The binder covers a patch of the target where a few strands and their connecting loops lie beside a helix bearing exposed methionines. The target is a Planctomycetota sequence annotated as a nickel uptake substrate-specific transmembrane region, and may be one domain of the full protein.

Target sequence: MHPVAMMNRSTYYVAVALCFAICTGCSDGGPELASVTGVVTIDGRPIPNAVLTFVPEEGSPSYGQTSRDGHYALMFTDTKQGAMLGTHQVSIEMQRISKEEMAEMKAQGMEVPDKSVDIPKAYRQPGALTAEVKRGSNAIDFHLEAKTK

The starting design is a 72-residue minibinder: DEDFNLSEESIKRLRRIYRLINYFKYSGGLSPEITEKAYEKARKVFEENGYKDVSSKTIIRVMFEAYVEGLQ

Modelled complex:
Amino acid sequence: MHPVAMMNRSTYYVAVALCFAICTGCSDGGPELASVTGVVTIDGRPIPNAVLTFVPEEGSPSYGQTSRDGHYALMFTDTKQGAMLGTHQVSIEMQRISKEEMAEMKAQGMEVPDKSVDIPKAYRQPGALTAEVKRGSNAIDFHLEAKTK
Amino acid sequence: DEDFNLSEESIKRLRRIYRLINYFKYSGGLSPEITEKAYEKARKVFEENGYKDVSSKTIIRVMFEAYVEGLQ
Repeated sequence: MHPVAMMNRSTYYVAVALCFAICTGCSDGGPELASVTGVVTIDGRPIPNAVLTFVPEEGSPSYGQTSRDGHYALMFTDTKQGAMLGTHQVSIEMQRISKEEMAEMKAQGMEVPDKSVDIPKAYRQPGALTAEVKRGSNAIDFHLEAKTK
Repeated sequence: DEDFNLSEESIKRLRRIYRLINYFKYSGGLSPEITEKAYEKARKVFEENGYKDVSSKTIIRVMFEAYVEGLQ
């Protein structure tokens, strides 16, 4: 049984209890994460509202969404920013907007995008993009090309 | 952390709420009114599944989990 991925409840409790007993109060900062920010462009233009998924070789993924200027910052959980260290497979996809979501945006006075940006299929799945996350702060940009439909 | 037994349709509803919040957040249009409406909608989903008095922090966490699950 793999100690990290397949631990039963009894084994898990013992491992966690030992960590707490040894490290209580002074070194409990949670899993080691590193800050990841950057910009996403396509043919040199920032892509707003793109969703990035960073999947590590081992462990949990991190997620980001680009702002109007194409800037993103990864979230590991709803309260923890960043990503696990190491090599990640990266995919980038536009967030689809339903009719209901579009109507609500218009009702709130927001400008609705005329057309969604078409991100080539190769970028929307693992394999084409990778990133190395190192301890500390990481600025990782993705400059995509639209030539391959 | 609390575990909830939510229907697939309820999970989809929470996912849609979070997707909309994110769009407003990253497009610069998020307001207290939009946020409050989103919380009320999410709270109703929990109540329909039999869960009362779920904290706002828990609601946000479960919505986030539903959202990232929908990205896979």

The binder's first helix lies against the target's helix, around M105, and reaches across to target N49 and Q65. Its third helix meets target V51, Y63, T77 and D78. Each round mutates the running best, initially this starting design, and is judged against it. All structures and changes in binding described here come from computation, not measurement.

Round 1 combines F24L+F64L. Binder F24, in the first helix, rests on target M105, Q108 and M110, while F64, in the third, lies against target T77 and D78. Carrying both mutations, the binder is predicted to attach far less firmly. No reliable bound structure emerges. Leucine is hydrophobic but lacks a ring's broad face, which may matter at either site; this pair cannot say which.

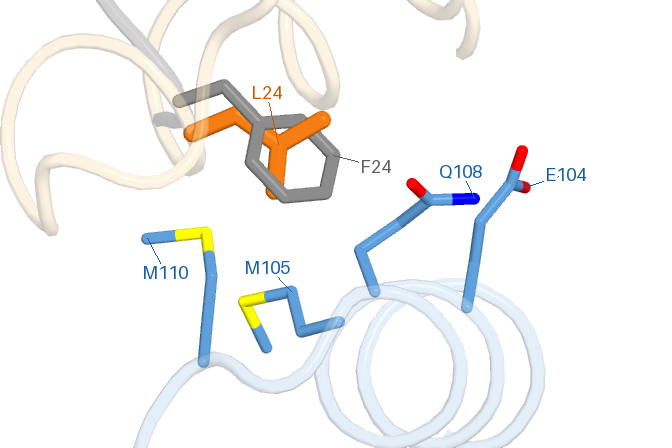
F24L overlaid on the earlier pose, with the old side chain gray, the new one orange, and target E104, M105, Q108 and M110 blue. Each close-up shows one of several predicted models, with close polar atoms joined by dashes; only those that persist from model to model count as bonds in the text.

Round 2 makes L71M near the end of the third helix, where the leucine sits on target V51 and Y63. The mutation weakens predicted binding. Methionine reaches the same two residues, so the contacts do not explain the loss, although a flexible, unbranched chain may cost more to hold in place.

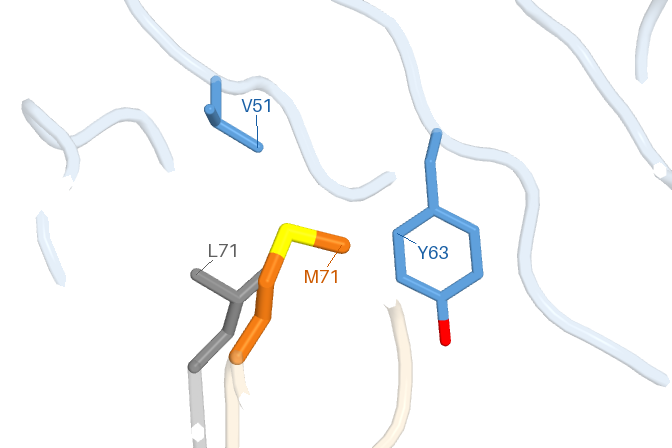
L71M beside target V51 and Y63.

Round 3 tries Y23N+F24V. Binder Y23 touches target N49, I97, M105 and P113, next to F24 on its methionine patch. As long as this pair is included, the binder is expected to underperform the running best. The binder shifts: N23 hydrogen-bonds to target Q65 and touches I97, while V24 reaches only M110. Binder R19 gains packing on target E101 but loses its hydrogen bonds to Q95 and R96. A new polar contact probably cannot repay the loss of two rings.

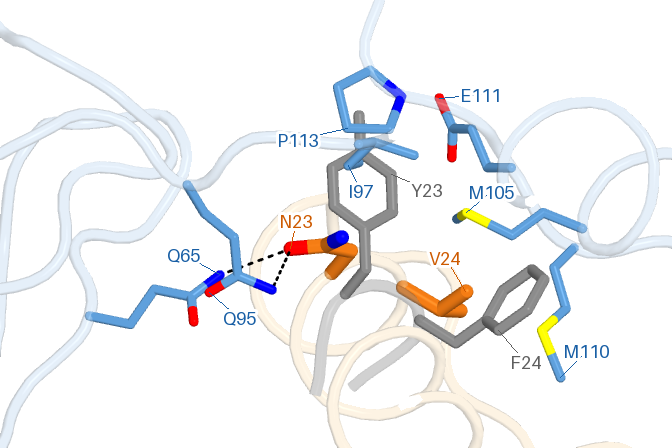
Y23N+F24V among target Q65, Q95, I97, M105, M110, E111 and P113.

Round 4 pairs Y26R+K41R. Binder Y26, in the first helix, leans on target Q65, and K41, in the second, forms a salt bridge with target E104. The bottom line is much poorer predicted binding, and the binder cannot be placed with confidence. K41R preserves a charge whereas Y26R replaces a ring with one, so the latter is the likelier cause, but neither is isolated.

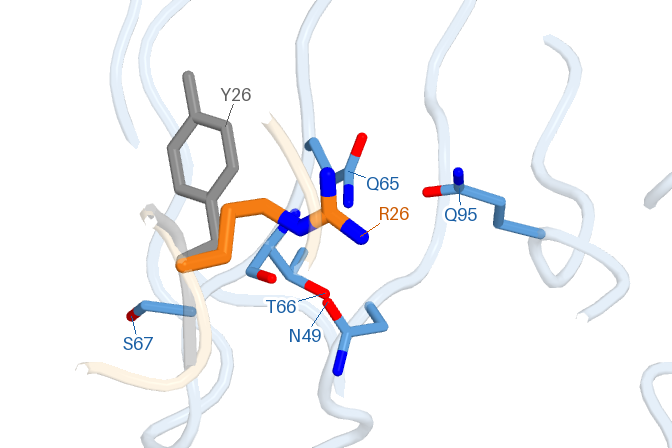
Y26R overlaid on the earlier pose, near target N49, Q65, T66, S67 and Q95.

Round 5 makes I60V, at a third-helix residue that only grazes target D78. With valine here, the binder should attach about as firmly in the model. V60 settles against D78, but this peripheral contact seems to count for little, and the mutation is not kept.

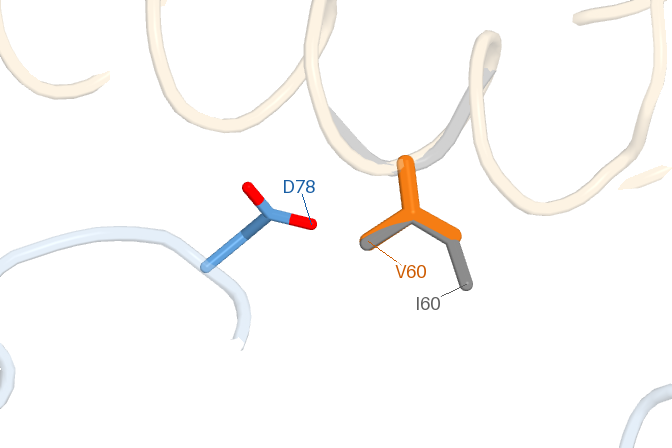
I60V near target D78, with the old binder overlaid on the new pose.

Round 6 introduces L20K+R61K. Binder L20, in the first helix, nestles against target E101, E104 and M105; R61, in the third, just brushes target D78. The pair weakens computed binding. The binder moves, and K20 lies against target M110 rather than pairing with either glutamate, while K61 remains marginal. Binder Y23 and Y67 gain hydrogen bonds to the target's E111 backbone and Q95, respectively, but R19 loses those to Q95 and R96. Losing the leucine's nonpolar fit is a plausible cause, though not separately tested.

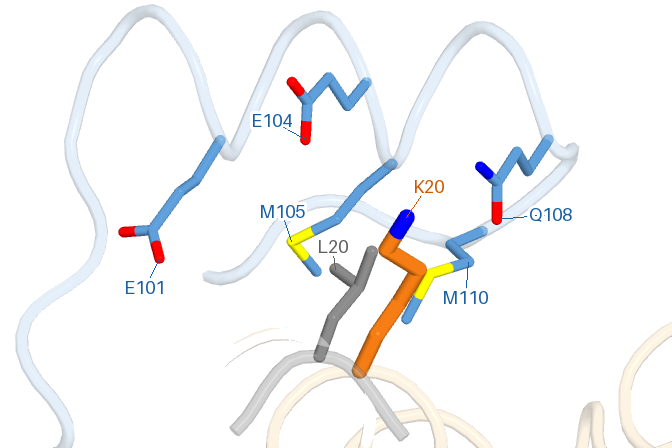
L20K beside target E101, E104, M105, Q108 and M110.

Round 7 tests F64L alone, replacing the ring that lies on target T77 and D78. With this mutation included, the binder is predicted to fall far behind the running best. It has no dependable docked position. This mutation is thus enough for a loss like that of round 1, perhaps because leucine covers the target loop less fully than a flat ring.

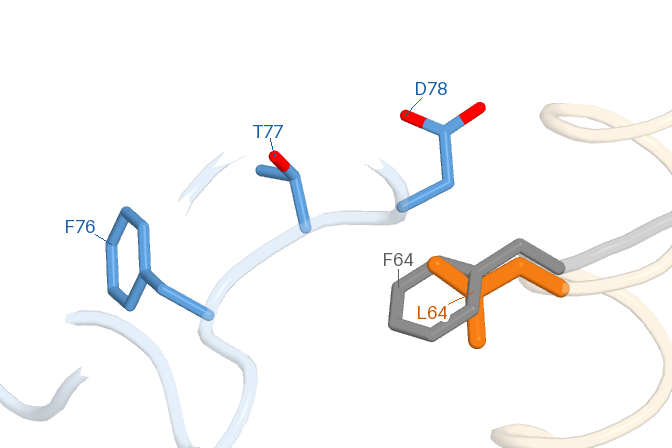
F64L beside target F76, T77 and D78.

Round 8 tests F24L alone, at the contact with target M105, Q108 and M110. The result is much poorer predicted binding, again without a trustworthy complex. Methionine packs well against aromatic faces, which may be what leucine lacks. Size alone is not the explanation, since the smaller valine still allowed a bound pose when paired with Y23N.

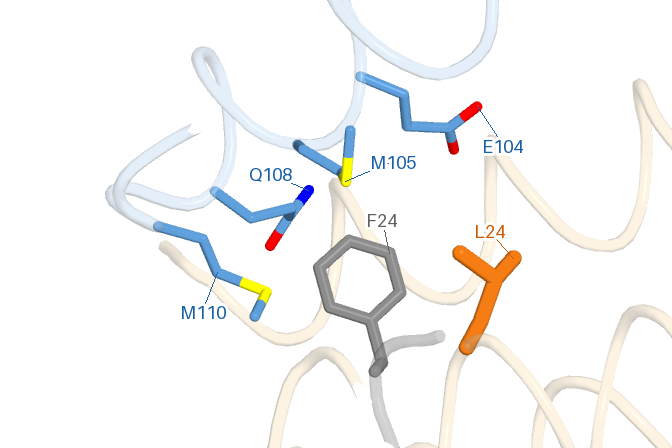
F24L overlaid on the earlier pose, facing target E104, M105, Q108 and M110.

Round 9 combines F24L+L71A, altering both the ring on the target's methionines and the leucine on target V51 and Y63. Carrying these, the binder is expected to hold on far less firmly, and the model finds no convincing placement. F24L does this unaided, so the round reveals little about alanine at position 71.

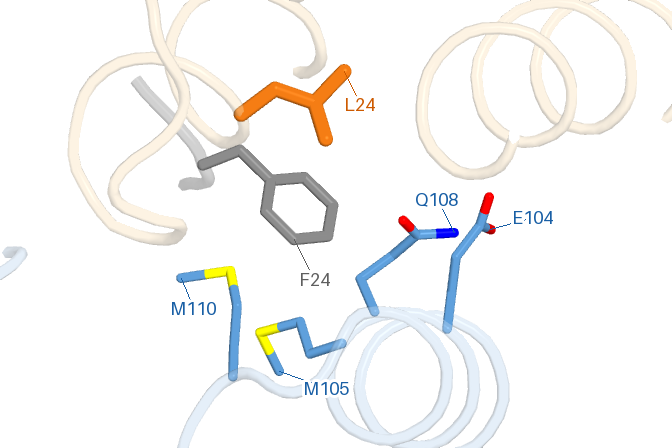
F24L overlaid on the earlier pose, with target E104, M105, Q108 and M110.

Round 10 makes G29F in the loop after the binder's first helix, where the glycine has no lasting contact with the target. The mutation sharply weakens predicted binding and leaves the binding mode unresolved. No lost contact accounts for this. Glycine can adopt backbone angles that strain other residues, so the loop may need it to turn, or may have no room for a large side chain.

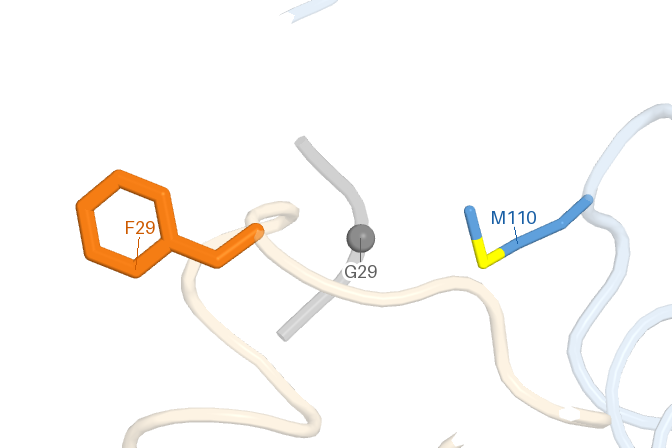
G29F overlaid on the earlier pose, near target M110.

Round 11 makes L71I, again at the contact with target V51 and Y63. With isoleucine in place, the binder is predicted to track the running best closely. The pose adjusts, but both contacts survive. Taken with the methionine result, this suggests that a compact, branched side chain suits the strand surface. Leucine stays.

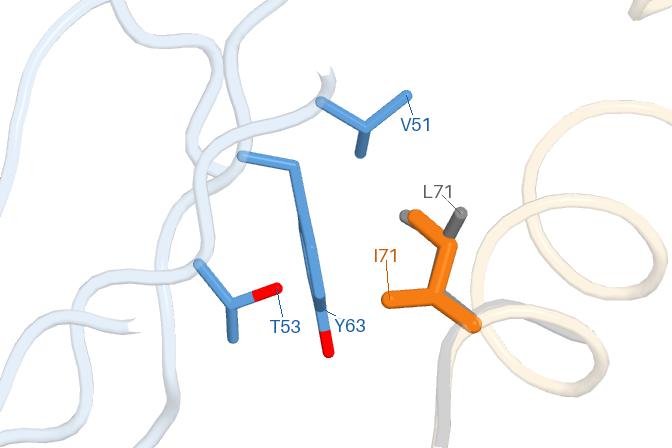
L71I beside target V51, T53 and Y63, with the old binder overlaid on the new pose.

Round 12 makes F24W, replacing the phenylalanine that touches target M105, Q108 and M110. The bottom line is improved predicted binding, and this design becomes the running best. W24 lies against target Q108 and M110, and the binder shifts so that its Y26 forms a backbone-to-backbone hydrogen bond with target R68. The gain may come from the broader aromatic face, the new seating, or both.

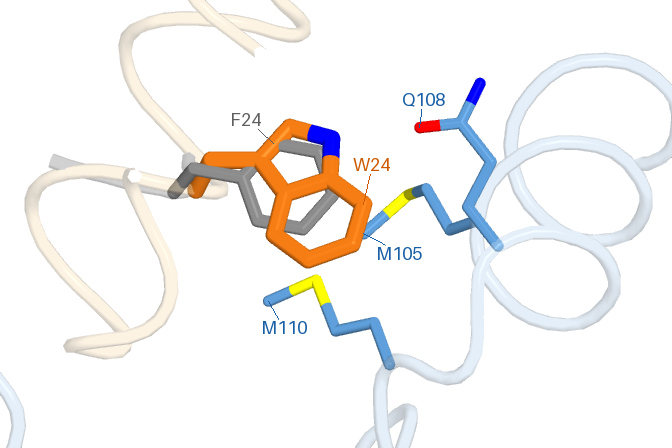
F24W with target M105, Q108 and M110, the old binder overlaid on the new pose.

Round 13 adds Y26W. In the running best, binder Y26 lies along target Q65, T66 and S67 and makes the backbone bond to R68. Carrying this second tryptophan, the binder is predicted to attach far less firmly. W26 retains only the Q65 and S67 contacts, and the binder is displaced. Its R16 gains a salt bridge to target E100, but R19, L20 and S27 lose interactions with target Q95, E101 and N49, respectively. The larger ring seems to fit only by unseating the first helix.

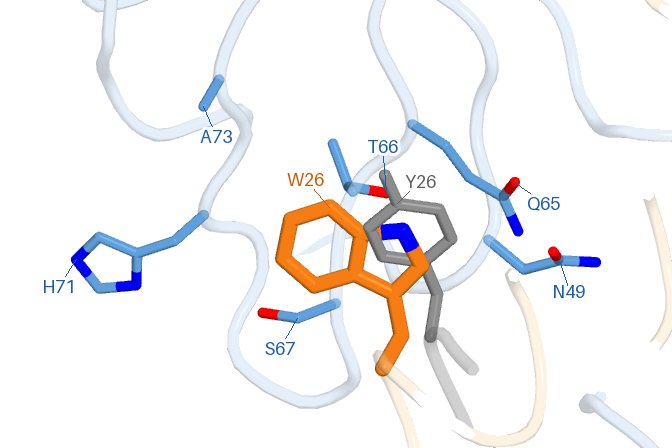
Y26W among target N49, Q65, T66, S67, H71 and A73.

Round 14 makes Y26S at the same tyrosine, alongside target Q65 to S67. The mutation weakens modelled binding. Serine keeps the backbone bond to target R68 and both touches and hydrogen-bonds to N49, but no longer covers Q65, T66 or S67. Tyrosine appears to offer the most useful shape of those tried here.

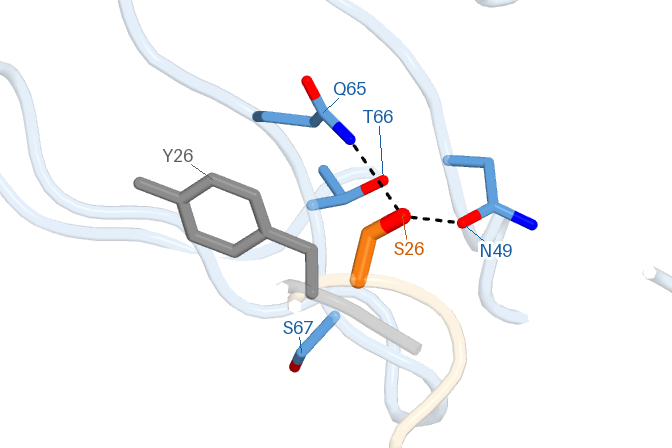
Y26S beside target N49, Q65, T66 and S67.

Round 15 pairs I34F+I60T. Binder I34, in the second helix, now only skims target Q108, as I60 does target D78. With both included, the binder is expected to stay level with the running best. After a shift in pose, F34 rests on Q108 and T60 still makes scant contact. Both sites seem peripheral, although opposing effects could cancel, and neither mutation is retained.

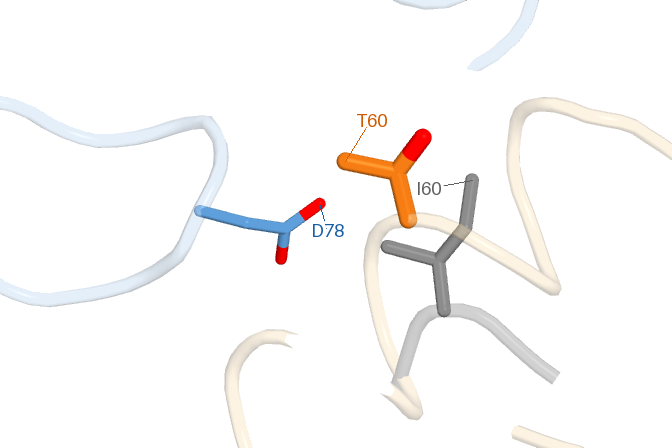
I60T near target D78.

Round 16 combines R19Q+S31T. Binder R19, in the first helix, makes a backbone hydrogen bond to target Q95 and a salt bridge to E101, while S31, in a loop, has no consistent target contact. The outcome is improved predicted binding, and the pair joins F24W in the running best. Q19 lies against Q95, and T31 stays clear of the target. As the binder resettles, R16 hydrogen-bonds to the backbone of target R96, N22 bonds to Q65, and Y23 reaches M102. Binder R16 gives up packing on target E101, Y23 leaves P113, and Y67 loses its bond to Q65. The shorter glutamine may let the helix sit better, but threonine could also influence the loop, so the credit belongs to the pair.

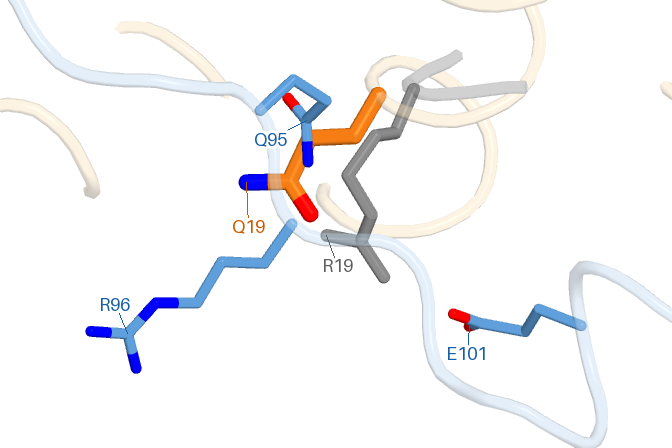
R19Q beside target Q95, R96 and E101.

Round 17 tries D3N+G29L, at two binder loop positions with no stable target contact. Carrying them, the binder is predicted to attach far less firmly, and no credible bound arrangement is found. The resemblance to G29F points toward the lost glycine, although D3N is not tested alone.

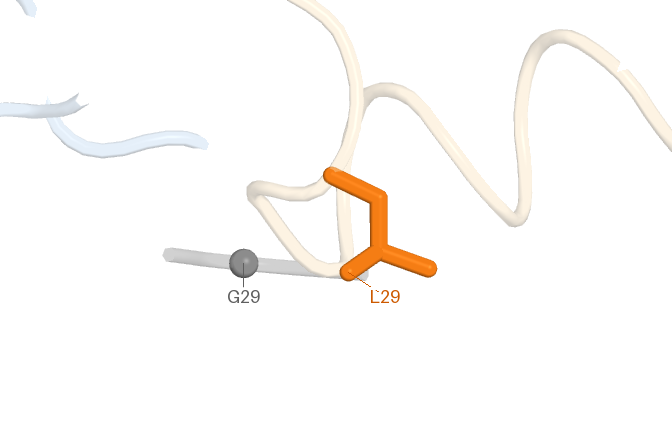
G29L overlaid on the earlier pose, with no target residue close enough to be drawn.

The best design overall carries R19Q+F24W+S31T. It is predicted to bind far better than the starting design, and its interface is modelled with confidence.

Final sequence: DEDFNLSEESIKRLRRIYQLINYWKYSGGLTPEITEKAYEKARKVFEENGYKDVSSKTIIRVMFEAYVEGLQ

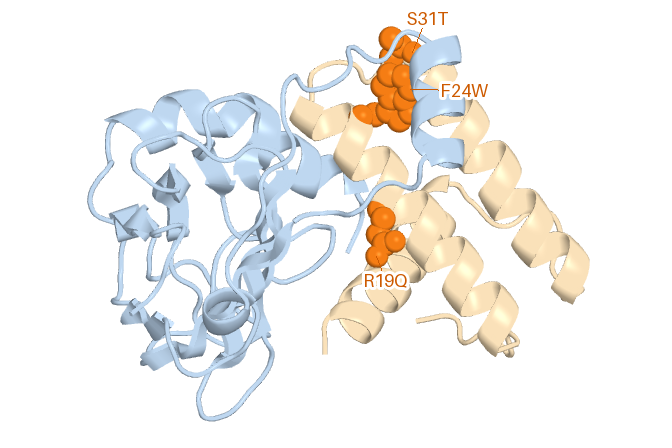
The final complex, with the target pale blue, the binder pale orange and the side chains that differ from the start as orange spheres.

For this target, the predictions favor a first helix that presents aromatic faces to the methionines. Binder position 24 does best as tryptophan, which in the final model touches target M105, Q108 and M110. Beside it, Y23 spreads across target N49, Q95, I97 and three methionines, and L20 meets E101 and M105; both are worth keeping, though each was changed only in a pair. Position 26 favors tyrosine along target Q65 to S67. Polar contacts frame this core: binder R16 with target R96 and E101, N22 with Q65, and S27 with N49 and R68. Glutamine at 19 is favored together with threonine at 31.

On the third helix, the predictions favor phenylalanine at 64 against target F76, T77 and D78, and leucine or isoleucine at 71 against V51 and Y63. Binder positions 34 and 60 appear tolerant. The changes to avoid are leucine in place of the rings at 24 or 64, tryptophan or serine at 26, methionine at 71, probably a positive charge at 20 or 26, and a bulky replacement for G29, which seems to matter even without a steady contact of its own.